# Reshaping a Minibinder's Contact Face on an Umboniibacter GNAT-Family Acetyltransferase

The target is a GNAT-family acetyltransferase from Umboniibacter; the sequence shown may be one domain of it. Enzymes of this family typically transfer an acetyl group from acetyl-CoA to a substrate. The binder is an 86-residue helical minibinder.

Target sequence: MSEAVTVYYLAIESADFVAVSSQPEGCEIKQSTQSVGALNAFFYRWVGADWGWTDKLELTSEQWQTHAEGCELWIIYDRGTPAGYFELATEKGVTDLQYFGLAPHAVGRGLGKFALEFAIAQGLLRSPKLTVNTCTWDHPAALPNYLARGFKPLYQEVEQRE

Starting binder sequence: DERDEFEKLFERIFEALKEFFNNDQARDFLELLEQRFEQFLENFDDLEDAERFLKFFARIMELFFKNDDAYEEFLEVFRRAWEELD

The two are predicted to dock like this:
């Protein structure tokens, strides 16, 4: 039998944004300005491995390139080593934080708070409203971290996953 | 009116940003910020809402520019602009 997964859909507006983090020493966050689907695919597999990110594992190189052309890829560095990423996609005046996460070696090293606040700020520069979703398979701190930065619940859905 | 007063205030802040932060990354930021400000003005409500927009803006400046040499000079311009809003 498949397993039930709750997916939370959240949104944040500029007035509710909470940012208190200082940039960790050695932490840099940079946009990858050329669309290279192989980079998106690499980060998706690397970051998502422990959290059940499976829906894009079978995409072809061409499909990954199309995905990359529809969003902004931002890479989180820790002292020069890639440590995670996020993607922003803006459509019809609303920006979605499509993926956000740290690589396994970087989890628990104090990067996540600043990186998340940075990502939300980048999203809110692009539109008055930023959306994100997270599910019960993600890191248990994910939902609390979004709420602490001012995300508000919109609705939730229950999905059946293998 | 309050909208026009805030528009003039923010335009002074925006010109100061262009003066203090003159590089390619800052240019992209300024373009996005200008668009976001225009969207805010289209839905302008009152000065309390304008103060929330300025607080949002200040948080963004801190996240993105606090390590820039010009950041402290910008903060002084921003602080004076904030006082005029009252």
């Amino acid at each position: 039998m498949s397993e039930a997964v709750t997916v939370y859909y959240l949104a944040i507006e500029s007035a509710d944004f909470v940012a208190v983090s200082s940039q960790p020493e050695g932490c840099e966050i940079k946009q990858s300005t050329q669309s290279v689907g192989a980079l998106n695919a690499f980060f998706y597999r690397w970051v998502g491995a422990d959290w059940g990110w499976t829906d894009k594992l079978e995409l072809t190189s061409e499909q990954w390139q199309t995905h990359a052309e529809g969003c902004e890829l931002w890479i989180i560095y820790d002292r020069g080593t890639p440590a995670g990423y996020f993607e922003l996609a803006t459509e019809k005046g609303v920006t979605d934080l499509q993926y956000f996460g740290l690589a396994p070696h970087a989890v628990g090293r104090g990067l996540g708070k600043f990186a998340l606040e940075f990502a939300i700020a980048q999203g809110l520069l692009r539109s008055p409203k930023l959306t994100v979703n997270t599910c019960t398979w993600d890191h248990p701190a994910a939902l609390p971290n979004y709420l602490a930065r001012g995300f508000k619940p919109l609705y939730q859905e229950v999905e059946q996953r293998e | 009116d309050e909208r026009d007063e805030f528009e003039k205030l923010f335009e002074r802040i925006f010109e100061a940003l262009k003066e203090f932060f003159n590089n390619d990354q800052a240019r992209d930021f300024l373009e996005l910020l200008e668009q976001r400000f225009e969207q805010f003005l289209e839905n302008f409500d009152d000065l309390e809402d304008a103060e929330r927009f300025l607080k949002f803006f200040a948080r963004i400046m801190e996240l993105f520019f606090k390590n820039d040499d010009a950041y402290e000079e910008f903060l002084e311009v921003f602080r004076r602009a904030w006082e005029e809003l009252d």

The site combines two stretches of the target. One runs from Ser14 to Gln23, partly helix and partly loop; the other is the helix from Phe114 to Arg126, with Ser127 and Pro128 just beyond it. Phe17, Phe114, Phe118, Ala121, Leu124 and Leu125 make much of this surface greasy, while Ser14, Ser22 and exposed backbone offer polar partners.

The binder meets it with helices 2 and 3. Phe29, Leu32, Phe56, Ile60, Leu63 and Phe64 supply nonpolar contacts, and Arg36, Arg59 and Lys66 supply hydrogen bonds.

Every structure and every binding outcome described here comes from a structure prediction model, not from an experiment. Each variant is compared with the incumbent, the best design so far.

## N67H

Asn67 sits in the binder loop after helix 3, only grazing target Gln23. The substitution puts a larger, aromatic histidine there.

The binder bearing N67H is predicted to stick to the target worse than the incumbent, which stays in place. His67 still only grazes Gln23, so the contacts do not explain the drop.

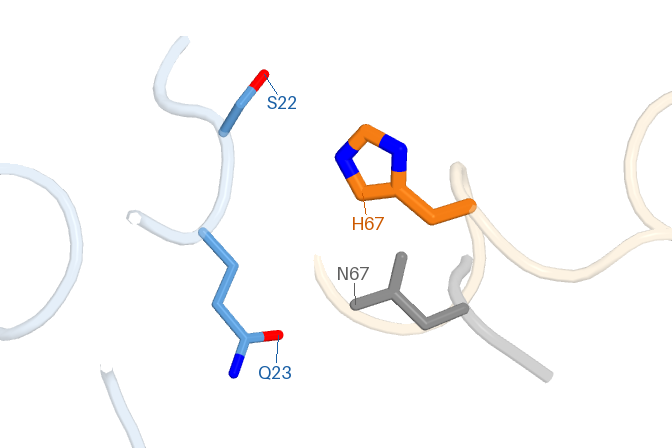
N67H beside target residues Ser22 and Gln23, with the old side chain in gray, the new one in orange and the target in blue. Only one of the repeated predictions is pictured each time, with dashes for its possible hydrogen bonds; the text follows the consensus of the predictions, so the two can differ.

## L63N

Leu63, on binder helix 3, lies against target Phe17, Ala19, Phe114 and Glu117. The substitution exchanges a nonpolar side chain for a polar one of similar size.

There is reason to expect, from the model, that L63N makes binding to the target much weaker. The incumbent is kept. The model settles on no reliable placement for Asn63, so its contacts cannot be read. A likely reason is that a polar amide is a poor match for the nonpolar surface Leu63 covers.

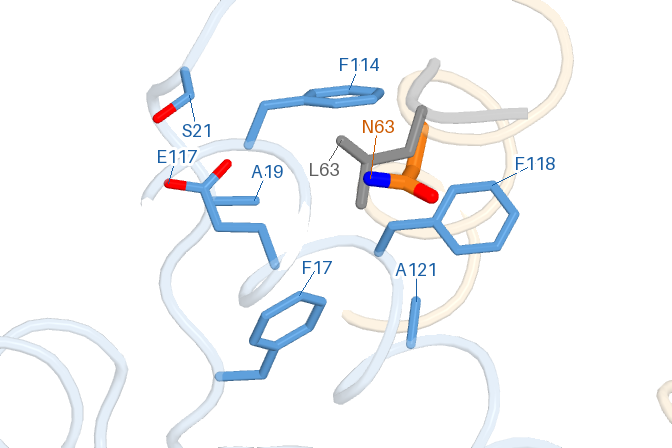
L63N near target residues Phe17, Ala19, Phe114, Glu117, Phe118 and Ala121.

## L32F + F56W

Two nonpolar positions change together. Leu32, on helix 2, touches target Leu125 and Arg126; Phe56, on helix 3, touches Ser14, Phe17 and Leu124. Both replacements are bulkier and aromatic.

Predicted effect on affinity, L32F + F56W: strongly detrimental. The incumbent remains. The bound arrangement is too uncertain to list new contacts. Excess bulk may be the problem, but the pair does not show which substitution matters.

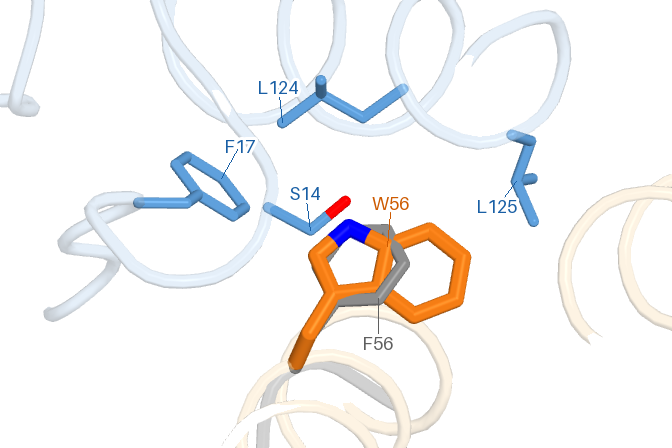
F56W laid onto the earlier design's pose, near target residues Ser14, Phe17, Leu124 and Leu125.

## R36W + Q39W + R59V + I60D

Arg36 hydrogen-bonds to target Ser14 and to the backbone of Leu124, and also lies against Leu125, Ser127 and Pro128. Gln39 touches Pro128, Arg59 hydrogen-bonds to the backbone of Phe17, and Ile60 rests on Ala121 and Leu125. The substitutions remove both arginines, add two tryptophans and place an acid at position 60.

The binder bearing R36W + Q39W + R59V + I60D is predicted to stick to the target far worse than the incumbent, which is retained. No dependable interface emerges. Losing the arginines' hydrogen bonds and placing a charge against Ala121 and Leu125 could both contribute; the combination cannot separate them.

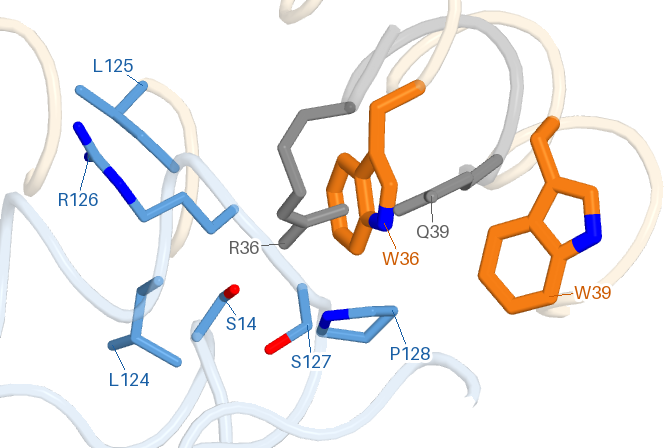
R36W and Q39W laid onto the earlier design's pose, near target residues Ser14, Leu124, Leu125, Arg126, Ser127 and Pro128.

## L63K

Leu63 is again the position, still in contact with target Phe17, Ala19, Phe114 and Glu117. Here the replacement is long and positively charged, with Glu117 as a possible partner of opposite charge.

There is reason to expect, on the model's evidence, that L63K makes binding much weaker. The incumbent is unchanged. Lys63 has no trustworthy placement, so no salt bridge can be claimed. As with asparagine, the probable difficulty is a polar group where the surroundings are largely nonpolar.

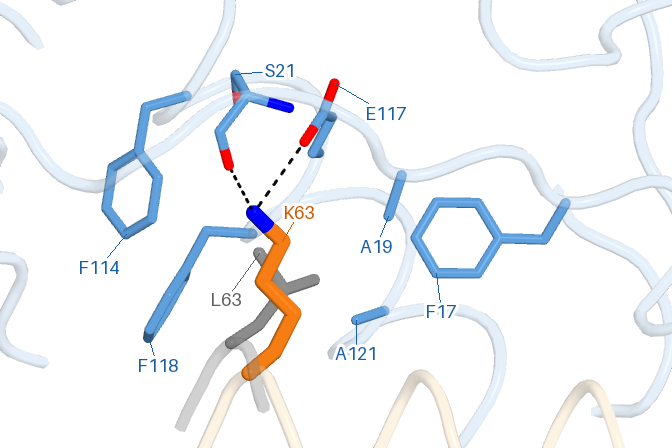
L63K near target residues Phe17, Ala19, Phe114, Glu117, Phe118 and Ala121.

## I60V

Ile60, on helix 3, touches target Ala121 and Leu125. Valine keeps the branched, nonpolar character but is one carbon smaller.

Predicted effect on affinity, I60V: beneficial. This variant becomes the incumbent. Val60 keeps Leu125 but loses Ala121, so the contact list alone does not explain the gain. A slightly smaller side chain may simply fit better here.

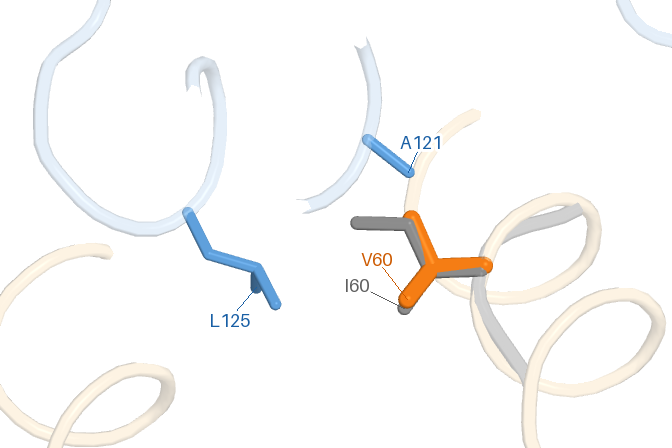
I60V near target residues Ala121 and Leu125.

## K66N

Lys66 is in the loop after helix 3. In the new incumbent it makes only slight contact with target Ser22, where the starting design shows a hydrogen bond. Asparagine is shorter and uncharged.

The binder bearing K66N is predicted to stick to the target far worse than the incumbent, so the substitution is not carried forward. Asn66 cannot be placed reliably. Lost reach or lost positive charge may matter, though so slight a contact hardly accounts for so large a drop.

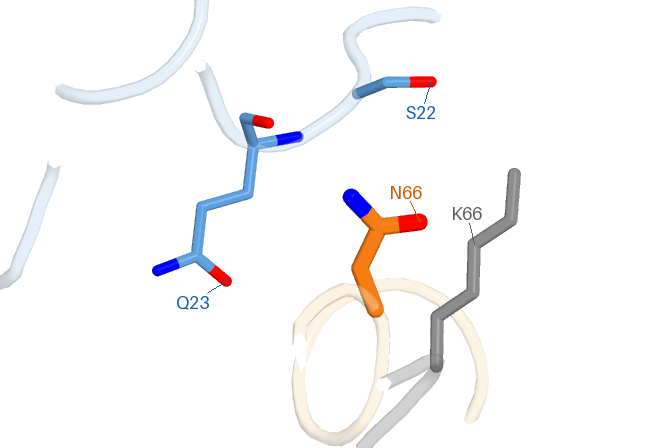
K66N laid onto the earlier design's pose, near target residues Ser22 and Gln23.

## R59N

Arg59, on helix 3, hydrogen-bonds to the backbone of target Phe17. Asparagine is shorter and uncharged but can still hydrogen-bond.

There is reason to expect, by the model's estimate, that R59N makes binding neither stronger nor weaker. The incumbent keeps arginine. Asn59 preserves the hydrogen bond and also touches the Phe17 side chain, while Leu63 loses its contact with Phe17. The retained hydrogen bond probably helps explain the near-even result.

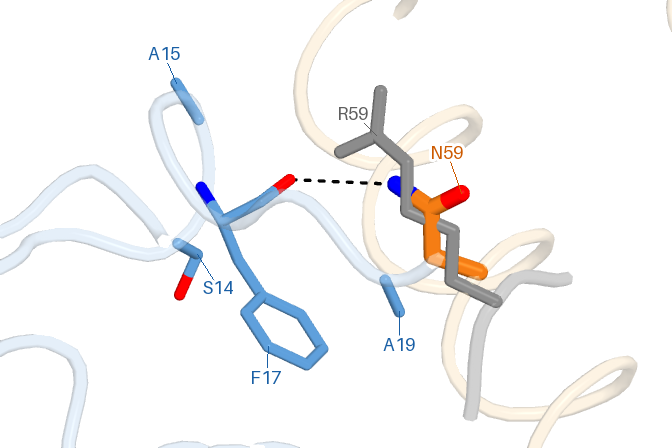
R59N near target residues Ser14, Ala15, Phe17 and Ala19.

## F64V

Phe64, on helix 3, spreads over target Phe118, Ala121, Gln122 and Leu125. Valine is also nonpolar, but much smaller and not aromatic.

Predicted effect on affinity, F64V: detrimental. The incumbent holds. Val64 makes only marginal contact with Phe118 and Gln122, and its contacts with Ala121 and Leu125 are gone. The smaller side chain probably leaves part of this surface uncovered.

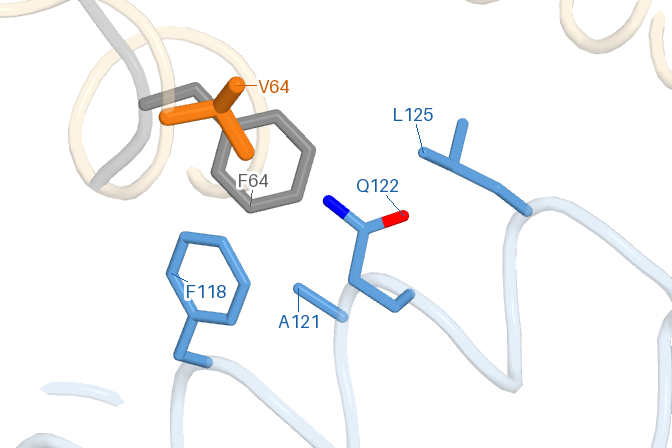
F64V near target residues Phe118, Ala121, Gln122 and Leu125.

## A26T + N43V + F64V + D68P

F64V returns with three companions. Phe64 has the same four target contacts as before; Ala26 and Asn43, on helix 2, and Asp68, in a loop, have no steady contact with the target.

The binder bearing A26T + N43V + F64V + D68P is predicted to stick to the target far worse than the incumbent, which survives. The binding arrangement is unreliable. F64V alone is already predicted to weaken binding, so it may contribute, but the extra loss cannot be assigned to any one companion.

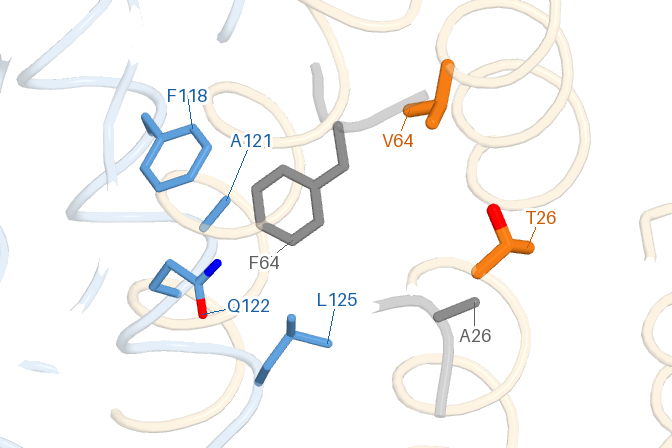
F64V and A26T laid onto the earlier design's pose, near target residues Phe118, Ala121, Gln122 and Leu125.

## R3K + F64I + F65L + L75E

Phe64 changes again, this time to isoleucine. Arg3, Phe65 and Leu75, on helices 1, 3 and 4, do not steadily touch the target.

There is reason to expect, according to the model, that R3K + F64I + F65L + L75E makes binding much weaker. The incumbent stays. No contacts can be trusted in this variant. Loss of the aromatic ring at 64 is one plausible factor; L75E, which swaps a nonpolar side chain for a charged one, is another.

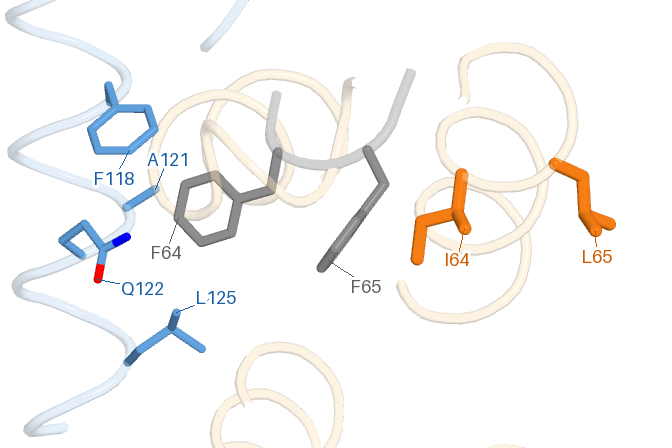
F64I and F65L laid onto the earlier design's pose, near target residues Phe118, Ala121, Gln122 and Leu125.

## F57I + L63F

Both substitutions are on helix 3. Phe57 has no steady target contact; Leu63 touches target Phe17, Ala19, Phe114 and Glu117. One position loses an aromatic ring and the other gains one.

Predicted effect on affinity, F57I + L63F: beneficial. The pair is carried forward as the new incumbent. Phe63 touches Ala19, Phe114, Glu117 and Phe118. Arg59 gains a hydrogen bond to the backbone of Ala15 and contact with Phe17, which Val60 also reaches, while Phe64 loses Leu125. The wider nonpolar contact may help, but the share due to F57I is unknown.

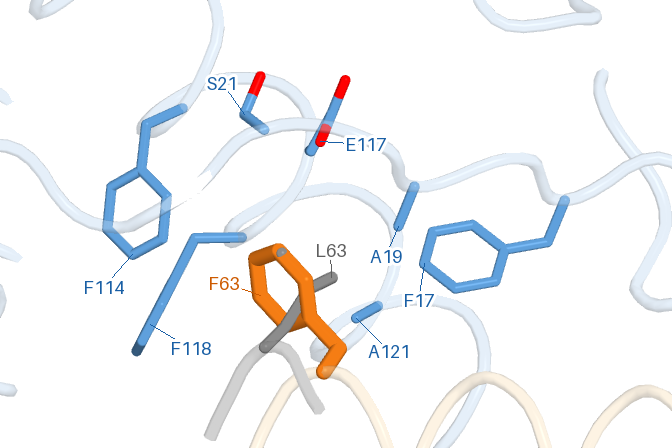
L63F near target residues Phe17, Ala19, Phe114, Glu117, Phe118 and Ala121.

## K66N, in the new background

The same loop substitution is now made on the updated incumbent. Lys66 again makes only slight contact with target Ser22.

The binder bearing K66N is predicted to stick to the target worse than the incumbent, which therefore keeps lysine. Asn66 has no steady target contact. Its shorter side chain may not reach Ser22, though the contact lost is small.

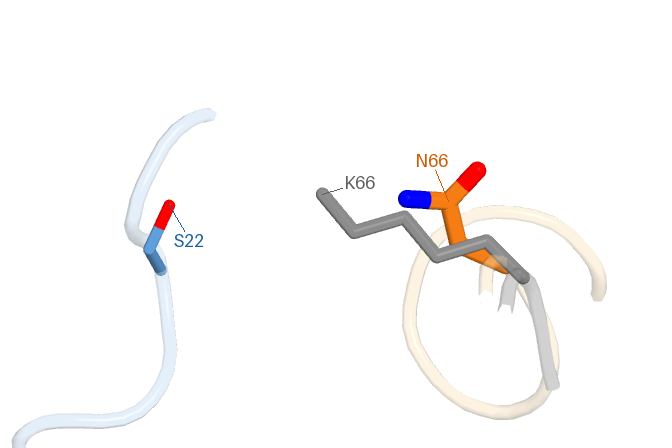
K66N near target residue Ser22.

## L17I + K18R + F63V + E73K

Phe63 touches target Ala19, Phe114, Glu117 and Phe118; here it becomes the smaller valine. Leu17 and Lys18 on helix 1 and Glu73 on helix 4 have no steady target contact.

There is reason to expect, from the prediction, that L17I + K18R + F63V + E73K makes binding stronger. All four substitutions enter the new incumbent. Val63 meets Phe17, Phe118 and Ala121. Phe56 and Phe64 both contact Leu125, and Val60 regains Ala121, though Phe56 loses Phe17. A smaller side chain at 63 may allow closer nonpolar contact around it, but the three distant substitutions could also contribute.

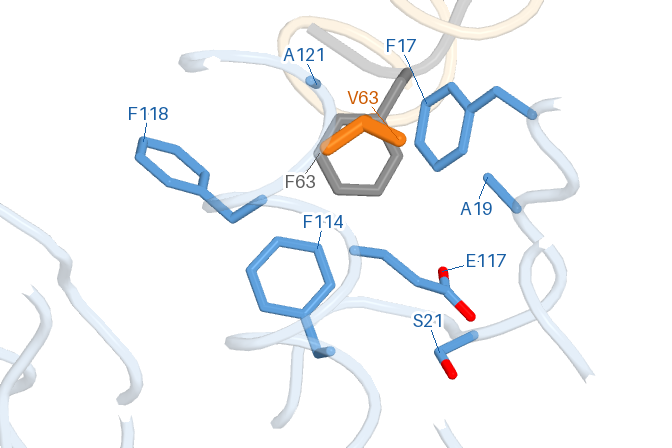
F63V near target residues Phe17, Ala19, Phe114, Glu117, Phe118 and Ala121.

## F29L + D46T

Phe29, on helix 2, touches target Leu125. Asp46, in a loop, has no steady target contact. Leucine is nonpolar but lacks the ring; threonine removes a negative charge.

Predicted effect on affinity, F29L + D46T: detrimental. The incumbent is untouched. Leu29 still reaches Leu125, and Leu33 joins it, but Val60 loses Ala121. These mixed changes do not clearly explain the result or show which substitution is responsible.

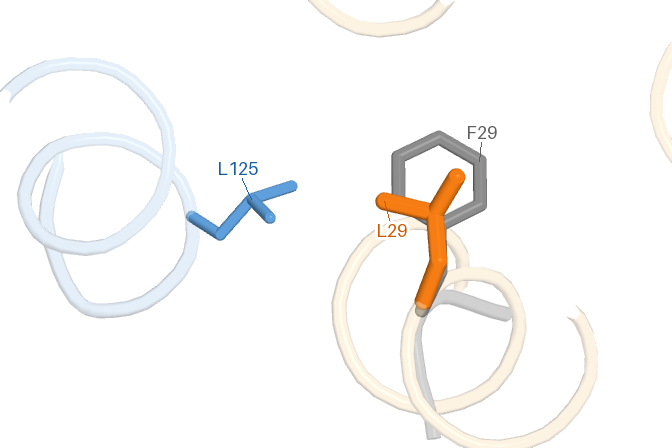
F29L near target residue Leu125.

## Q25L + Q39M + R52E + F64P

Phe64 covers target Phe118, Ala121, Gln122 and Leu125. Arg52, on helix 3, touches Ala15, Gln39 only brushes Pro128, and Gln25 has no steady contact. The substitutions include a charge reversal at 52 and a proline within helix 3.

The binder bearing Q25L + Q39M + R52E + F64P is predicted to stick to the target far worse than the incumbent, which carries on. Its interface cannot be placed reliably. Proline tends to disrupt helices and also removes the aromatic ring, a likely source of trouble, but the other three changes are not ruled out.

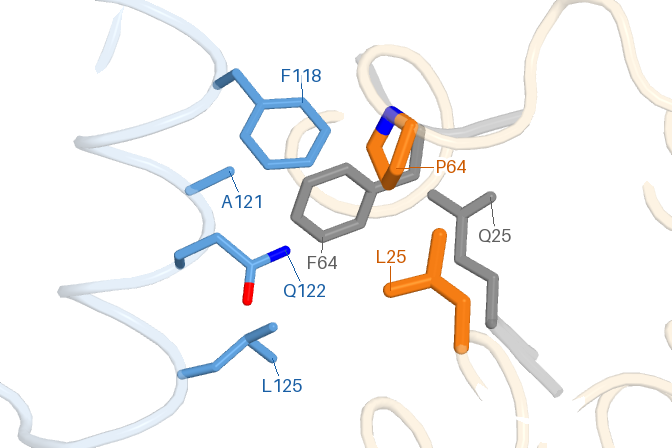
F64P and Q25L near target residues Phe118, Ala121, Gln122 and Leu125.

## L32I + F56E + R59N + E62R

Leu32 touches target Leu125 and Arg126; Phe56 touches Ser14, Leu124 and Leu125; Arg59 touches Phe17; Glu62 only skims Ala19. The largest change in character is at 56, from aromatic to negatively charged.

There is reason to expect, in the model's view, that L32I + F56E + R59N + E62R makes binding much weaker. The incumbent is not replaced. The binder shifts on the target. Ile32 keeps both contacts and Asn59 hydrogen-bonds to the backbone of Ser14 and Phe17, but Glu56 retains only Ser14. Arg36 loses its hydrogen bond to Ser14, and Arg52 loses Ala15. A charged group is a poor substitute for Phe56 beside Leu124 and Leu125, though the combination leaves its share uncertain.

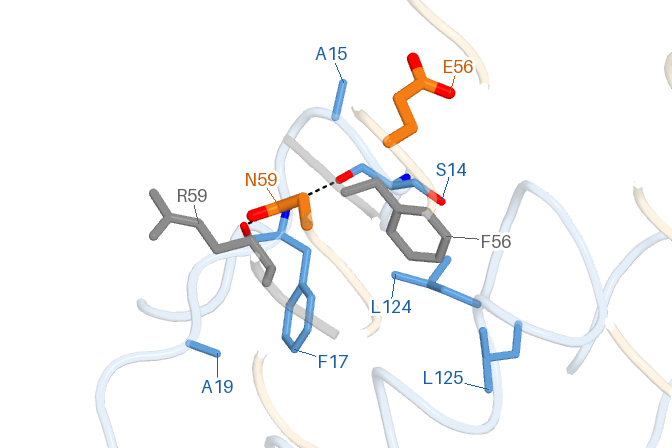
F56E and R59N near target residues Ser14, Ala15, Phe17, Ala19, Leu124 and Leu125.

## The best design

The best design overall is the incumbent formed by L17I + K18R + F63V + E73K on top of I60V and F57I + L63F. Position 63 thus goes from leucine through phenylalanine to valine. The design is predicted to bind far more strongly than the starting binder.

Final binder sequence: DERDEFEKLFERIFEAIREFFNNDQARDFLELLEQRFEQFLENFDDLEDAERFLKFIARVMEVFFKNDDAYEKFLEVFRRAWEELD

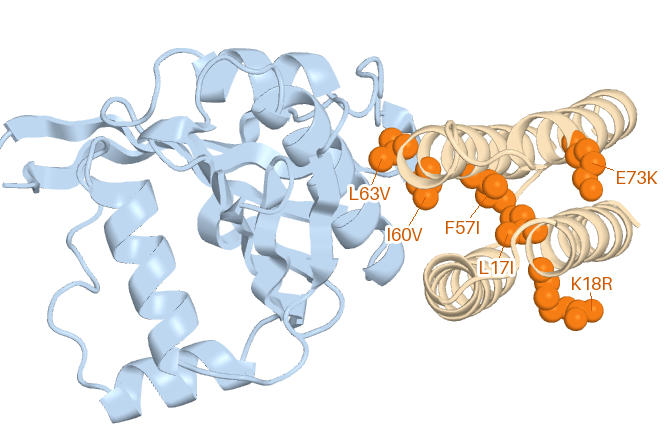
The whole final complex, with the target in pale blue, the binder in pale orange and side chains that differ from the start as orange spheres.

## What this target wants from a binder

The predictions favor a nonpolar helical face set against target Phe17, Phe118, Ala121, Leu124 and Leu125. Binder position 63 is central: leucine, phenylalanine and valine all appear in successful incumbents, while asparagine and lysine, each tested alone, are predicted to be very costly. At 60, valine is favored over isoleucine, and the one variant with an acid there fares badly, though in company.

Position 64 favors phenylalanine. Valine alone weakens predicted binding, and the combinations carrying valine, isoleucine or proline do much worse. Keeping phenylalanine at 56 and 29 and leucine at 32 is the cautious choice, since the alternatives were tried only in combinations.

Around this greasy core, the predictions favor polar side chains that reach the target's backbone and Ser14. Arg36 does both in the final design, although its replacement was never tested alone. Position 59 is more tolerant: asparagine alone roughly matches arginine. Lysine at 66 is favored over asparagine in both backgrounds, for reasons its slight contact leaves unclear.

The clearest thing to avoid is a polar or charged side chain at 63; charges at 56 or 60 and proline at 64 also look risky. Substitutions away from the interface deserve caution too, because they came with others and their separate effects remain unknown.